The starting design is a 73-residue minibinder that lies across a DUF2993 domain-containing protein from Mycolicibacterium, pairing a strand with the target at one edge and resting a helix on a hydrophobic surface at the other. All structures and binding effects described here come from calculation rather than experiment.

Target sequence: MTDAGAVTHPVRLRMRRLLVGRRLTARLGGDTAALTVTDVESRLDARTLAAGHLGRVHLGARDIRWRDLRFARATVTLHNVHIRPSVPPVVVARPVELTLEAASPALDELLARTVPRLRVQVGGDGLARLRLARRPRLGHVELDVRLDGSTLRFVPTRLVVGRRRWAVPRRTPSYPVRLPELPHGLQVTAIRFTPHLLRVEATLPEWQARRP

Starting binder sequence: DPTLEYSESPEDKEIADIVEDLLIPIDPSIKSVVLDSKNRKAIVTKKSGEIVIISYQMLYYLKDAYDIIFGNN

Backbone model:
Amino acid sequence: MTDAGAVTHPVRLRMRRLLVGRRLTARLGGDTAALTVTDVESRLDARTLAAGHLGRVHLGARDIRWRDLRFARATVTLHNVHIRPSVPPVVVARPVELTLEAASPALDELLARTVPRLRVQVGGDGLARLRLARRPRLGHVELDVRLDGSTLRFVPTRLVVGRRRWAVPRRTPSYPVRLPELPHGLQVTAIRFTPHLLRVEATLPEWQARRP
Amino acid sequence: DPTLEYSESPEDKEIADIVEDLLIPIDPSIKSVVLDSKNRKAIVTKKSGEIVIISYQMLYYLKDAYDIIFGNN
């Protein structure tokens, strides 16, 4: 029973107040990132909340720009979210999973900025092809990518000139690219070429945040 | 469509906003919520008929967590 003046209201769902479709800026690793939110989902059961847990939170974004990097899509999943009732309160998630997808044109622009003699394209077959910028018709080198600690290694696998194809010797030097330090201590766990994209996965065993 | 019953007190209005904006959208099994101002608890009835009691303090925590995760965009 409520006190005098209690009012019963029908409730409209307000899930979209979580900013889907908006262009946002955020600070990541001491730099500003820009992104467009595409998806905000949370799965919570009232019984779980009554026990002090907030469940799982999923965030999707597109058109991400951070430093000199562009990503077509990103997702963040916060697992086992709960509040530690300290002063101030701390939000905890265990673990956090991140995916990032860089489109072929963005990879090419990044490569051309750092190594202007080279161009790269990731095809619809998921193969990355490296060409000389001055001689694009000469042929290409097919690339694989491997994760080596905090360094990406781009490994040539096959040389194609005209109609001829050769496997690249296994002792051929790879091209290293040092990963930037990810915000909050996220660590890259997988990297691969997929159709038209470079896909990166990262994880963090525990994330904590307070009000700033 | 779920229903929400609350008093005109300032705290009940604040809690009602949290329930409407956050709790109900994330748990579609909720049939109704009735705020108990005197005990500072939300009485949640599920479509199954199950009753779950959530303290106002836990609802403030829910809001704080979502503000931390989403609110300084």

The binder's Pro2, Leu4 and Tyr6 form backbone hydrogen bonds with target Val11, His9 and Val7. In its first helix, Glu20 and Asp21 form salt bridges with target Arg14, and Ile26 rests against target Ser42 and Leu44. Binder Val52 and Ile54, in the fourth strand, cover the target helix around Ala46. The binder's second helix runs from Met58, beside target Leu49, to Ile68, Ile69 and Phe70, which meet nonpolar target residues including Val57, Leu59 and Trp207.

The first design places aspartate, glutamate and phenylalanine in place of the binder's Glu8, Lys38 and Asn73, respectively. Predicted affinity hardly changes. The terminal Phe73 trades target Leu24 for Leu59, Leu78 and Trp207, a suitable setting for an aromatic ring, while the other mutated loop residues make no lasting contact. Losses elsewhere, including the backbone bond of binder Tyr6, may offset the new packing. The starting sequence remains the working design, the one on which new mutations are made.

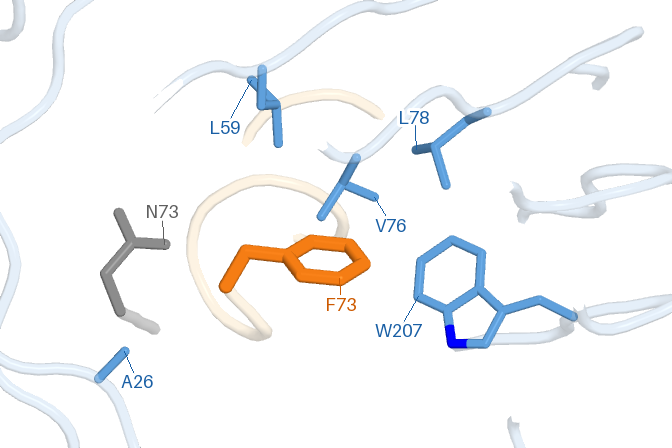
Phenylalanine (orange) in place of Asn73 (gray) is shown with target Leu59, Leu78 and Trp207 (blue), the old binder overlaid on the new pose. Dashes in these pictures mark polar contacts in a single prediction; some don't hold up in repeat predictions, and the text doesn't count them.

With glutamine in place of Leu4 and arginine in place of Glu8, the design comes out about level. Position 4 loses its backbone bond to target His9 and its packing against Val11, and Arg8 finds no partner. The first strand's pairing weakens at little apparent cost, perhaps balanced by new contacts at target Arg43 and Leu44.

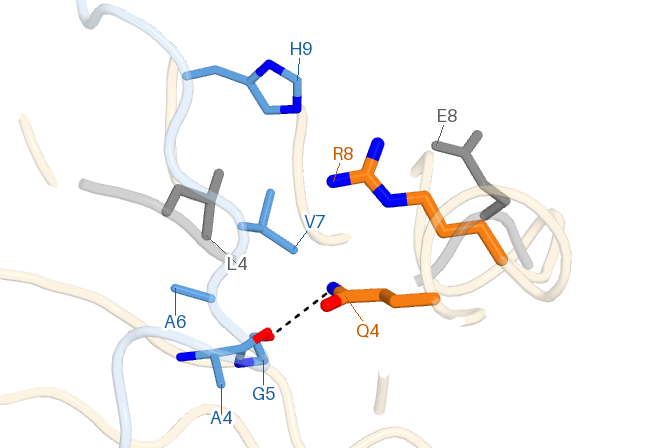
Glutamine in place of Leu4 and arginine in place of Glu8 appear with target Val7 and His9, the old binder overlaid on the new pose.

Glutamate in place of Met58, with alanine in place of Tyr61, is predicted to destabilize the complex greatly. The original second-helix residues cover target Leu49, Gly52, Ile83 and Pro85, whereas the mutant cannot be placed reliably. Putting a charge against a nonpolar patch and removing a ring could each contribute.

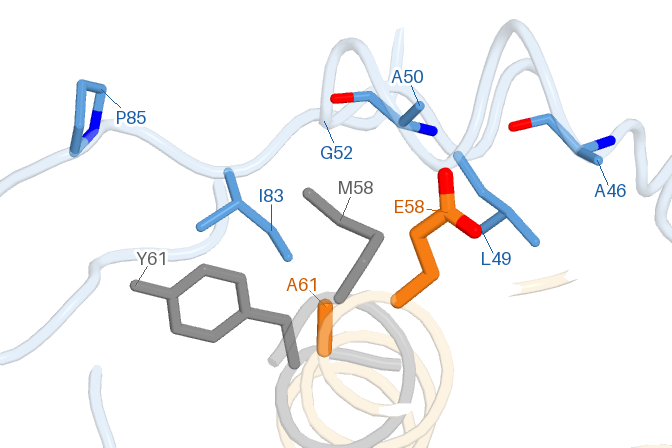
Glutamate in place of Met58 and alanine in place of Tyr61 are shown with target Leu49, Gly52, Ile83 and Pro85.

Glutamine in place of Pro2 and phenylalanine in place of Glu8 are, together, neither favored nor disfavored. Neither new loop residue holds on to the target, the binder shifts, and the backbone bonds to target Val7, His9 and Val11 disappear. This suggests that the strand pairing is dispensable.

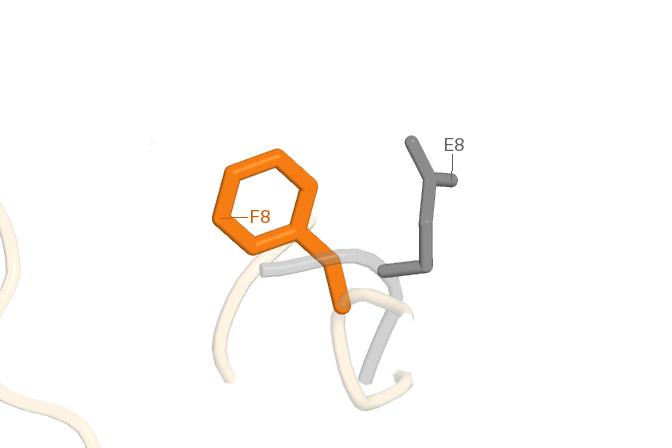
Phenylalanine in place of Glu8 is shown with the old binder overlaid on the new pose and no target residue near enough to draw.

The next design has asparagine in place of Thr3, glutamine in place of Glu20 and methionine in place of Lys38. Predicted affinity holds steady. Position 20 gives up target Arg14 and Val11, none of the new residues engages the target, and the pose shifts. That salt bridge, too, seems optional.

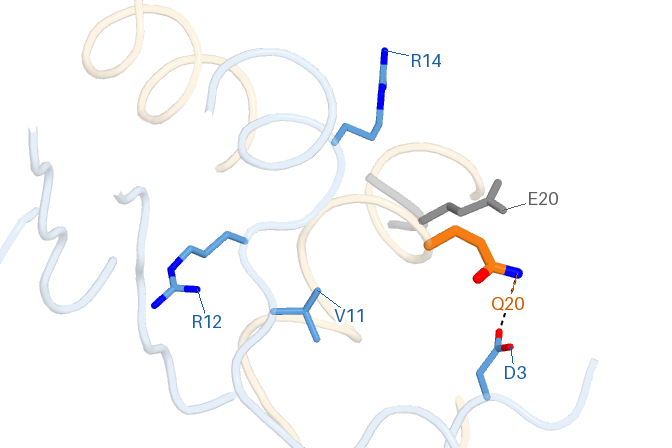
Glutamine in place of Glu20 is drawn with target Val11, Arg12 and Arg14.

Isoleucine in place of Glu8, with alanine in place of Pro25, is expected to hurt. The old residues only graze the target, Pro25 at Leu13, so lost contacts do not explain why the mutant's placement becomes uncertain. Because other mutations at position 8 are tolerated, one possibility is that the rigid proline shapes the end of the first helix.

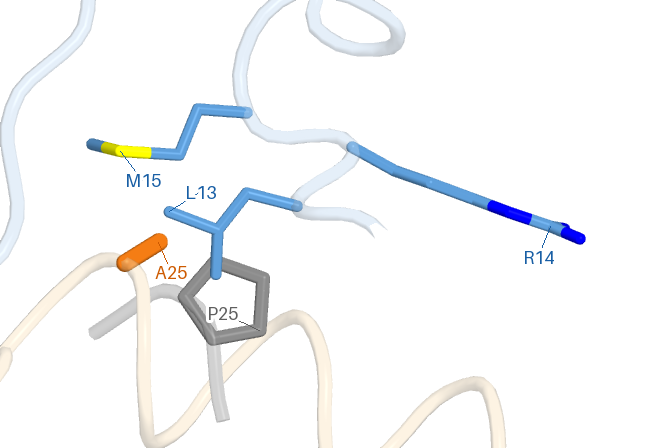
Alanine in place of Pro25 is shown on the earlier design's pose with target Leu13, Arg14 and Met15.

Valine in place of Leu23, isoleucine in place of Leu59 and leucine in place of Tyr61 leave the prediction much as it was. Binder positions 23 and 59 are marginal to the interface before and after. Leu61 meets target Pro89 instead of Ile83 and Pro85, so an aromatic ring appears unnecessary here.

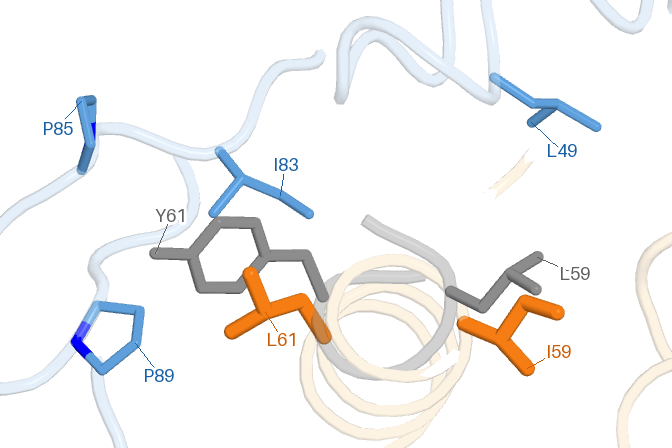
Leucine in place of Tyr61 and isoleucine in place of Leu59 appear with target Leu49, Ile83, Pro85 and Pro89.

A design with isoleucine in place of Glu20, tryptophan in place of Asp21 and histidine in place of Leu35 roughly ties with the working design in the calculation. Ile20 keeps the contact with target Val11, Trp21 lies against target Arg14, and His35 stays off the interface. Packing seems able to stand in for the salt bridges without improving on them.

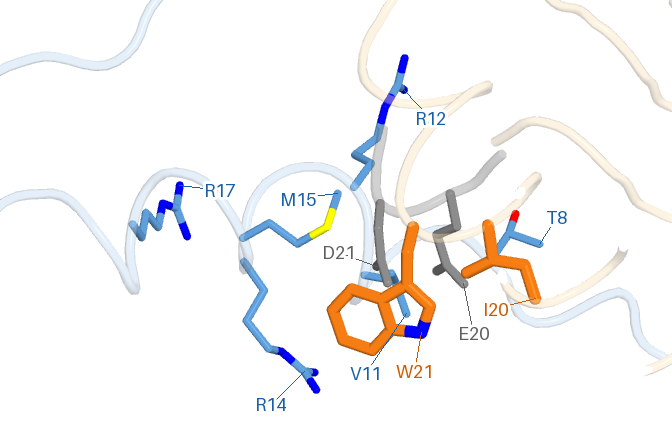
Tryptophan in place of Asp21 and isoleucine in place of Glu20 are drawn with target Val11, Arg12 and Arg14.

Asparagine in place of Tyr6, methionine in place of Val52 and tryptophan in place of Met58 are strongly disfavored by the calculation. The old side chains touch target His9, Ala46, Arg47, Leu49 and Gly52; the new design has no dependable bound arrangement. Tryptophan may be too bulky at position 58, which now figures in two large losses, although neither isolates it.

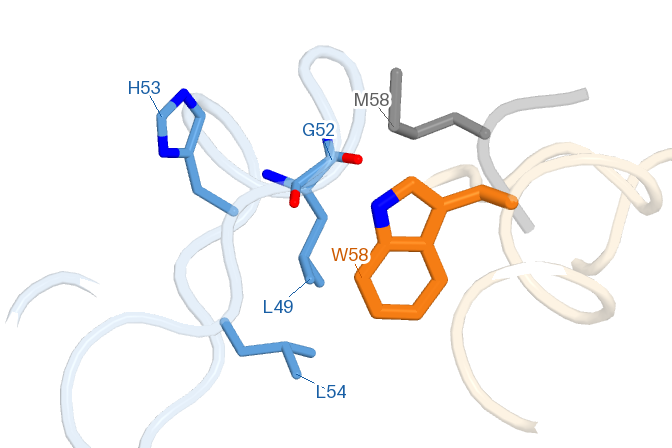
Tryptophan in place of Met58 is shown with target Leu49, Gly52, His53 and Leu54.

Phenylalanine in place of Tyr6 and isoleucine in place of Phe70 have little predicted effect. Phe6 lacks the hydrogen bond to target His9, and the smaller Ile70 only brushes target Val40 and Leu59. New contacts around target Leu44, including a backbone bond from binder Ile26, may compensate.

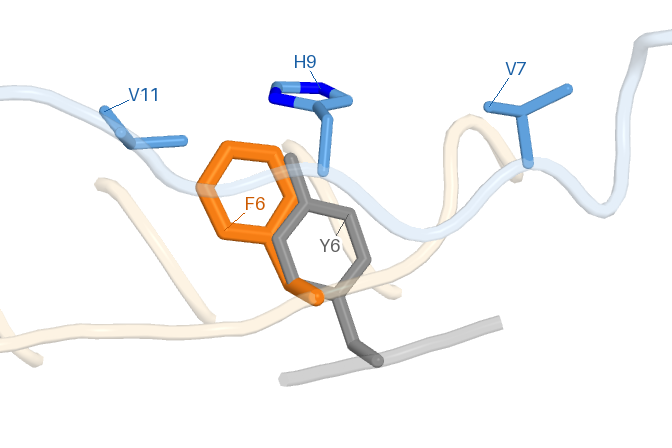
Phenylalanine in place of Tyr6 appears with target Val7, His9 and Val11.

With tryptophan in place of Pro2, threonine in place of Tyr6 and arginine in place of Glu8, predicted affinity again stays about the same. None of these residues keeps a stable contact, and the strand pairing is lost as the pose shifts. The binder's main grip probably lies elsewhere.

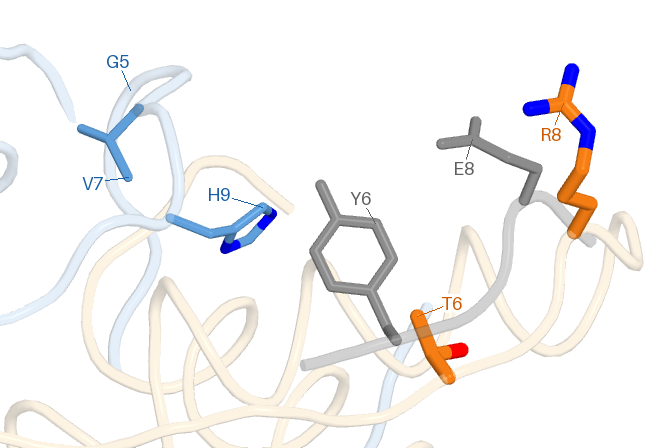
Threonine in place of Tyr6 and arginine in place of Glu8 are shown with target Gly5, Val7 and His9.

Aspartate in place of Tyr61, with tryptophan in place of Asp64, is predicted to stabilize the complex. Where Asp64 scarcely reaches target Pro89, Trp64 spreads across target Pro89 to Val91 and Ala209 to Arg211. Asp61 retains target Ile83 and exchanges Pro85 for Pro89. The longer reach from the second helix is a plausible source of the gain, though the mutations are not tested separately. Both enter the working design.

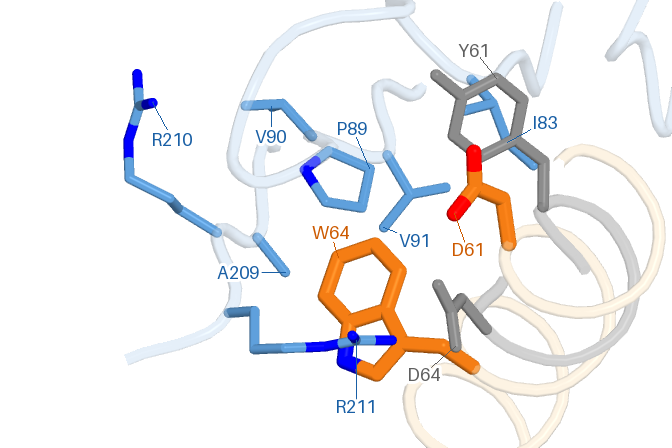
Tryptophan in place of Asp64 and aspartate in place of Tyr61 are drawn with target Ile83, Pro89, Val91 and Arg211.

Given tyrosine in place of Ile54 and glutamine in place of Trp64, the design comes out far behind in the prediction. No trustworthy pose emerges. Glutamine gives up the broad surface of the tryptophan, while tyrosine may crowd the spot where Ile54 meets target Ala50; either could be responsible.

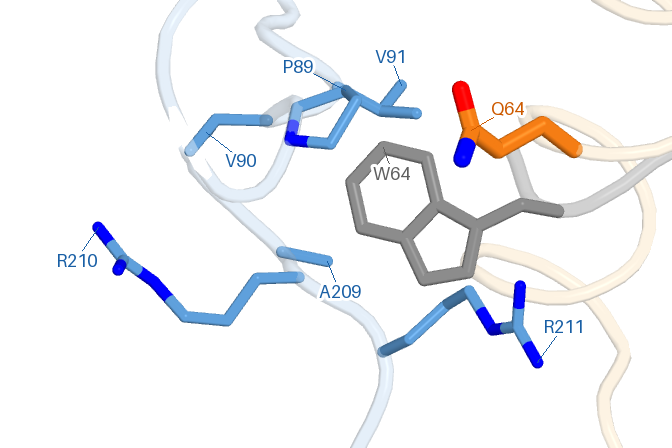
Glutamine in place of Trp64 is shown with target Pro89, Val91, Ala209 and Arg211.

Another design carries glutamate in place of Asp1, glutamate in place of Leu22 and methionine in place of Ile26. Predicted affinity rises sharply. Ile26 touches target Leu44 and Leu49, whereas Met26 lies against Ser42 and Leu44 and bonds backbone to backbone with Leu44. An unbranched side chain may fit better here, since the same bond brings no net gain in earlier designs with isoleucine. Glu1 makes no steady contact and Glu22 only skims target Leu44, though its charge may suit the nearby target Arg16. Credit cannot be divided, and all three mutations are carried forward.

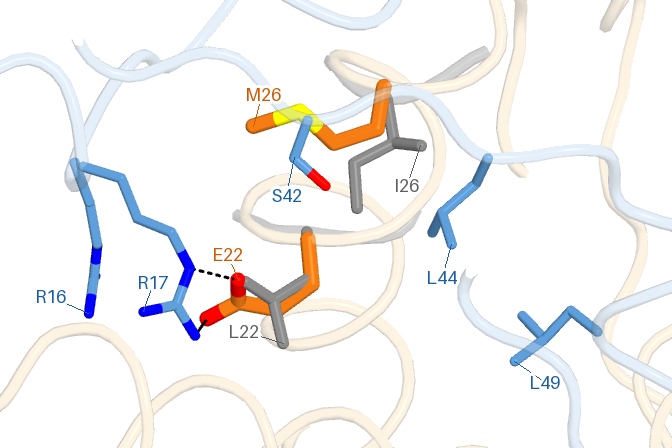
Methionine in place of Ile26 and glutamate in place of Leu22 appear with target Arg16, Ser42, Leu44 and Leu49.

Aspartate in place of both Glu8 and Glu20, with tyrosine in place of Asn72, is expected neither to help nor to hurt. Position 20 exchanges target Val11 and Arg14 for a hydrogen bond to the backbone of Arg12. Tyr72 picks up target Leu19, and Asp8 grazes target His9. These peripheral changes are not kept.

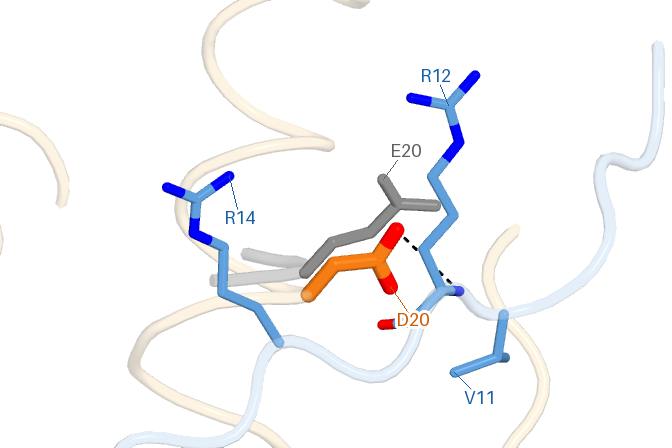
Aspartate in place of Glu20 is drawn with target Val11, Arg12 and Arg14.

With lysine in place of Glu5, arginine in place of Met26 and glutamate in place of Trp64, the design comes out ahead in the prediction. Lys5 packs against target Thr8 where glutamate forms a hydrogen bond. Arg26 preserves the methionine's contacts and adds a hydrogen bond to target Ser42, despite the like charge of target Arg16 nearby. Glu64 covers less surface than tryptophan but forms a salt bridge with target Arg211, while binder Ile68 gains packing on target Val91, Ala209 and Arg210. Position 64 therefore need not be aromatic, and the new polar contacts may account for the gain. This becomes the working design.

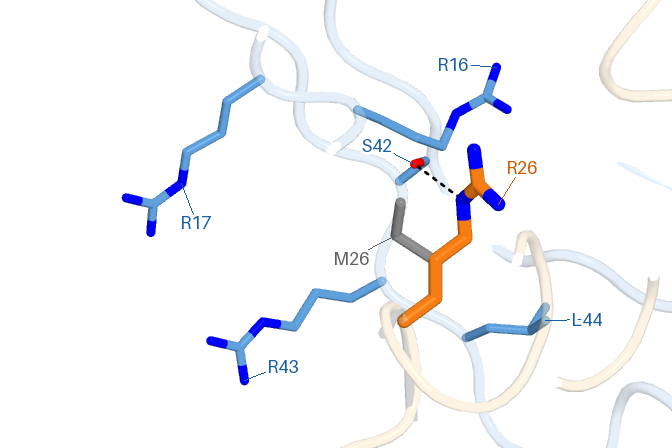
Arginine in place of Met26 is shown with target Arg16, Ser42 and Leu44.

Tryptophan in place of Asp27, asparagine in place of Ala65 and methionine in place of Tyr66 make predicted affinity fall steeply. In the working design, the loop residue Asp27 hydrogen-bonds to the backbone of target Ala46, while Ala65 and Tyr66 meet target Ile83 and Leu54. The mutant's position is too uncertain to read. Losing that hydrogen bond, adding bulk to the loop or setting a polar amide against isoleucine might each be costly.

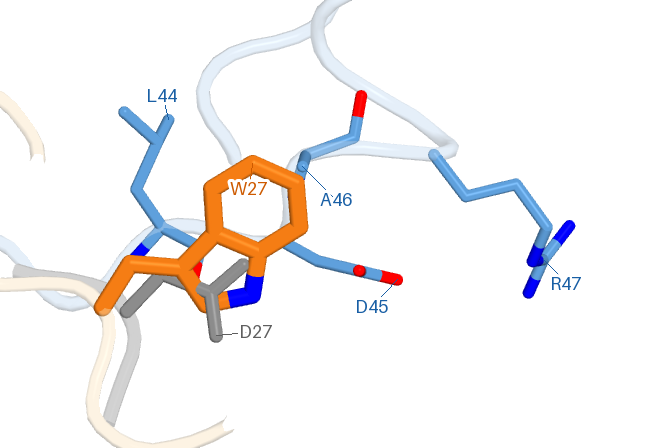
Tryptophan in place of Asp27 is shown on the earlier design's pose with target Leu44, Asp45, Ala46 and Arg47.

The best design overall thus differs from the start by carrying Glu1, Lys5, Glu22, Arg26, Asp61 and Glu64. Its predicted affinity is far higher, and its interface is modelled with confidence.

Final binder sequence: EPTLKYSESPEDKEIADIVEDELIPRDPSIKSVVLDSKNRKAIVTKKSGEIVIISYQMLYDLKEAYDIIFGNN

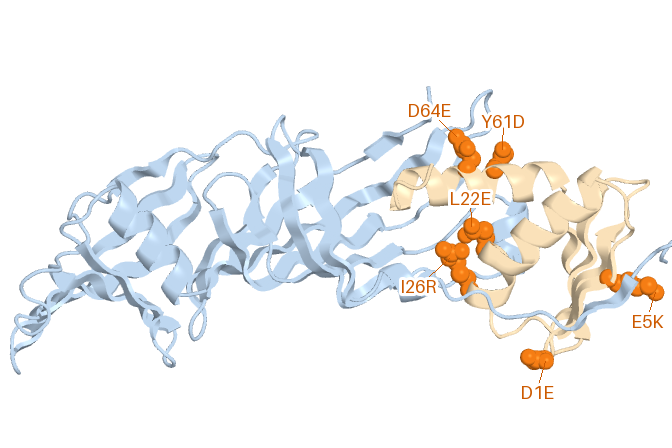
The final complex is shown with the target in pale blue, the binder in pale orange and the side chains that differ from the start as orange spheres.

Against this target, the predictions favor a binder with a largely nonpolar face. Val52 and Ile54 cover the target helix from Ala46 to Ala50, Met58 and Leu62 meet target Leu49, and Ile68, Ile69 and Phe70 lie on the hydrophobic target strands. Around that face, the favored designs have a long, unbranched side chain at binder position 26, beside target Ser42 and Leu44, and a residue at position 64 that reaches target Pro89 and Arg211 through broad packing or a salt bridge. Acidic binder residues complement the target's arginines, as Glu22 does with Arg16 in the final model. The binder's first strand and its salt bridges to target Arg14 tolerate considerable change.

The predictions argue against charge or extra bulk at binder position 58, large aromatic residues at 27 or 54, and replacement of Pro25, Val52, Ala65 or Tyr66. Each of these cautions is an inference from designs with several mutations at once.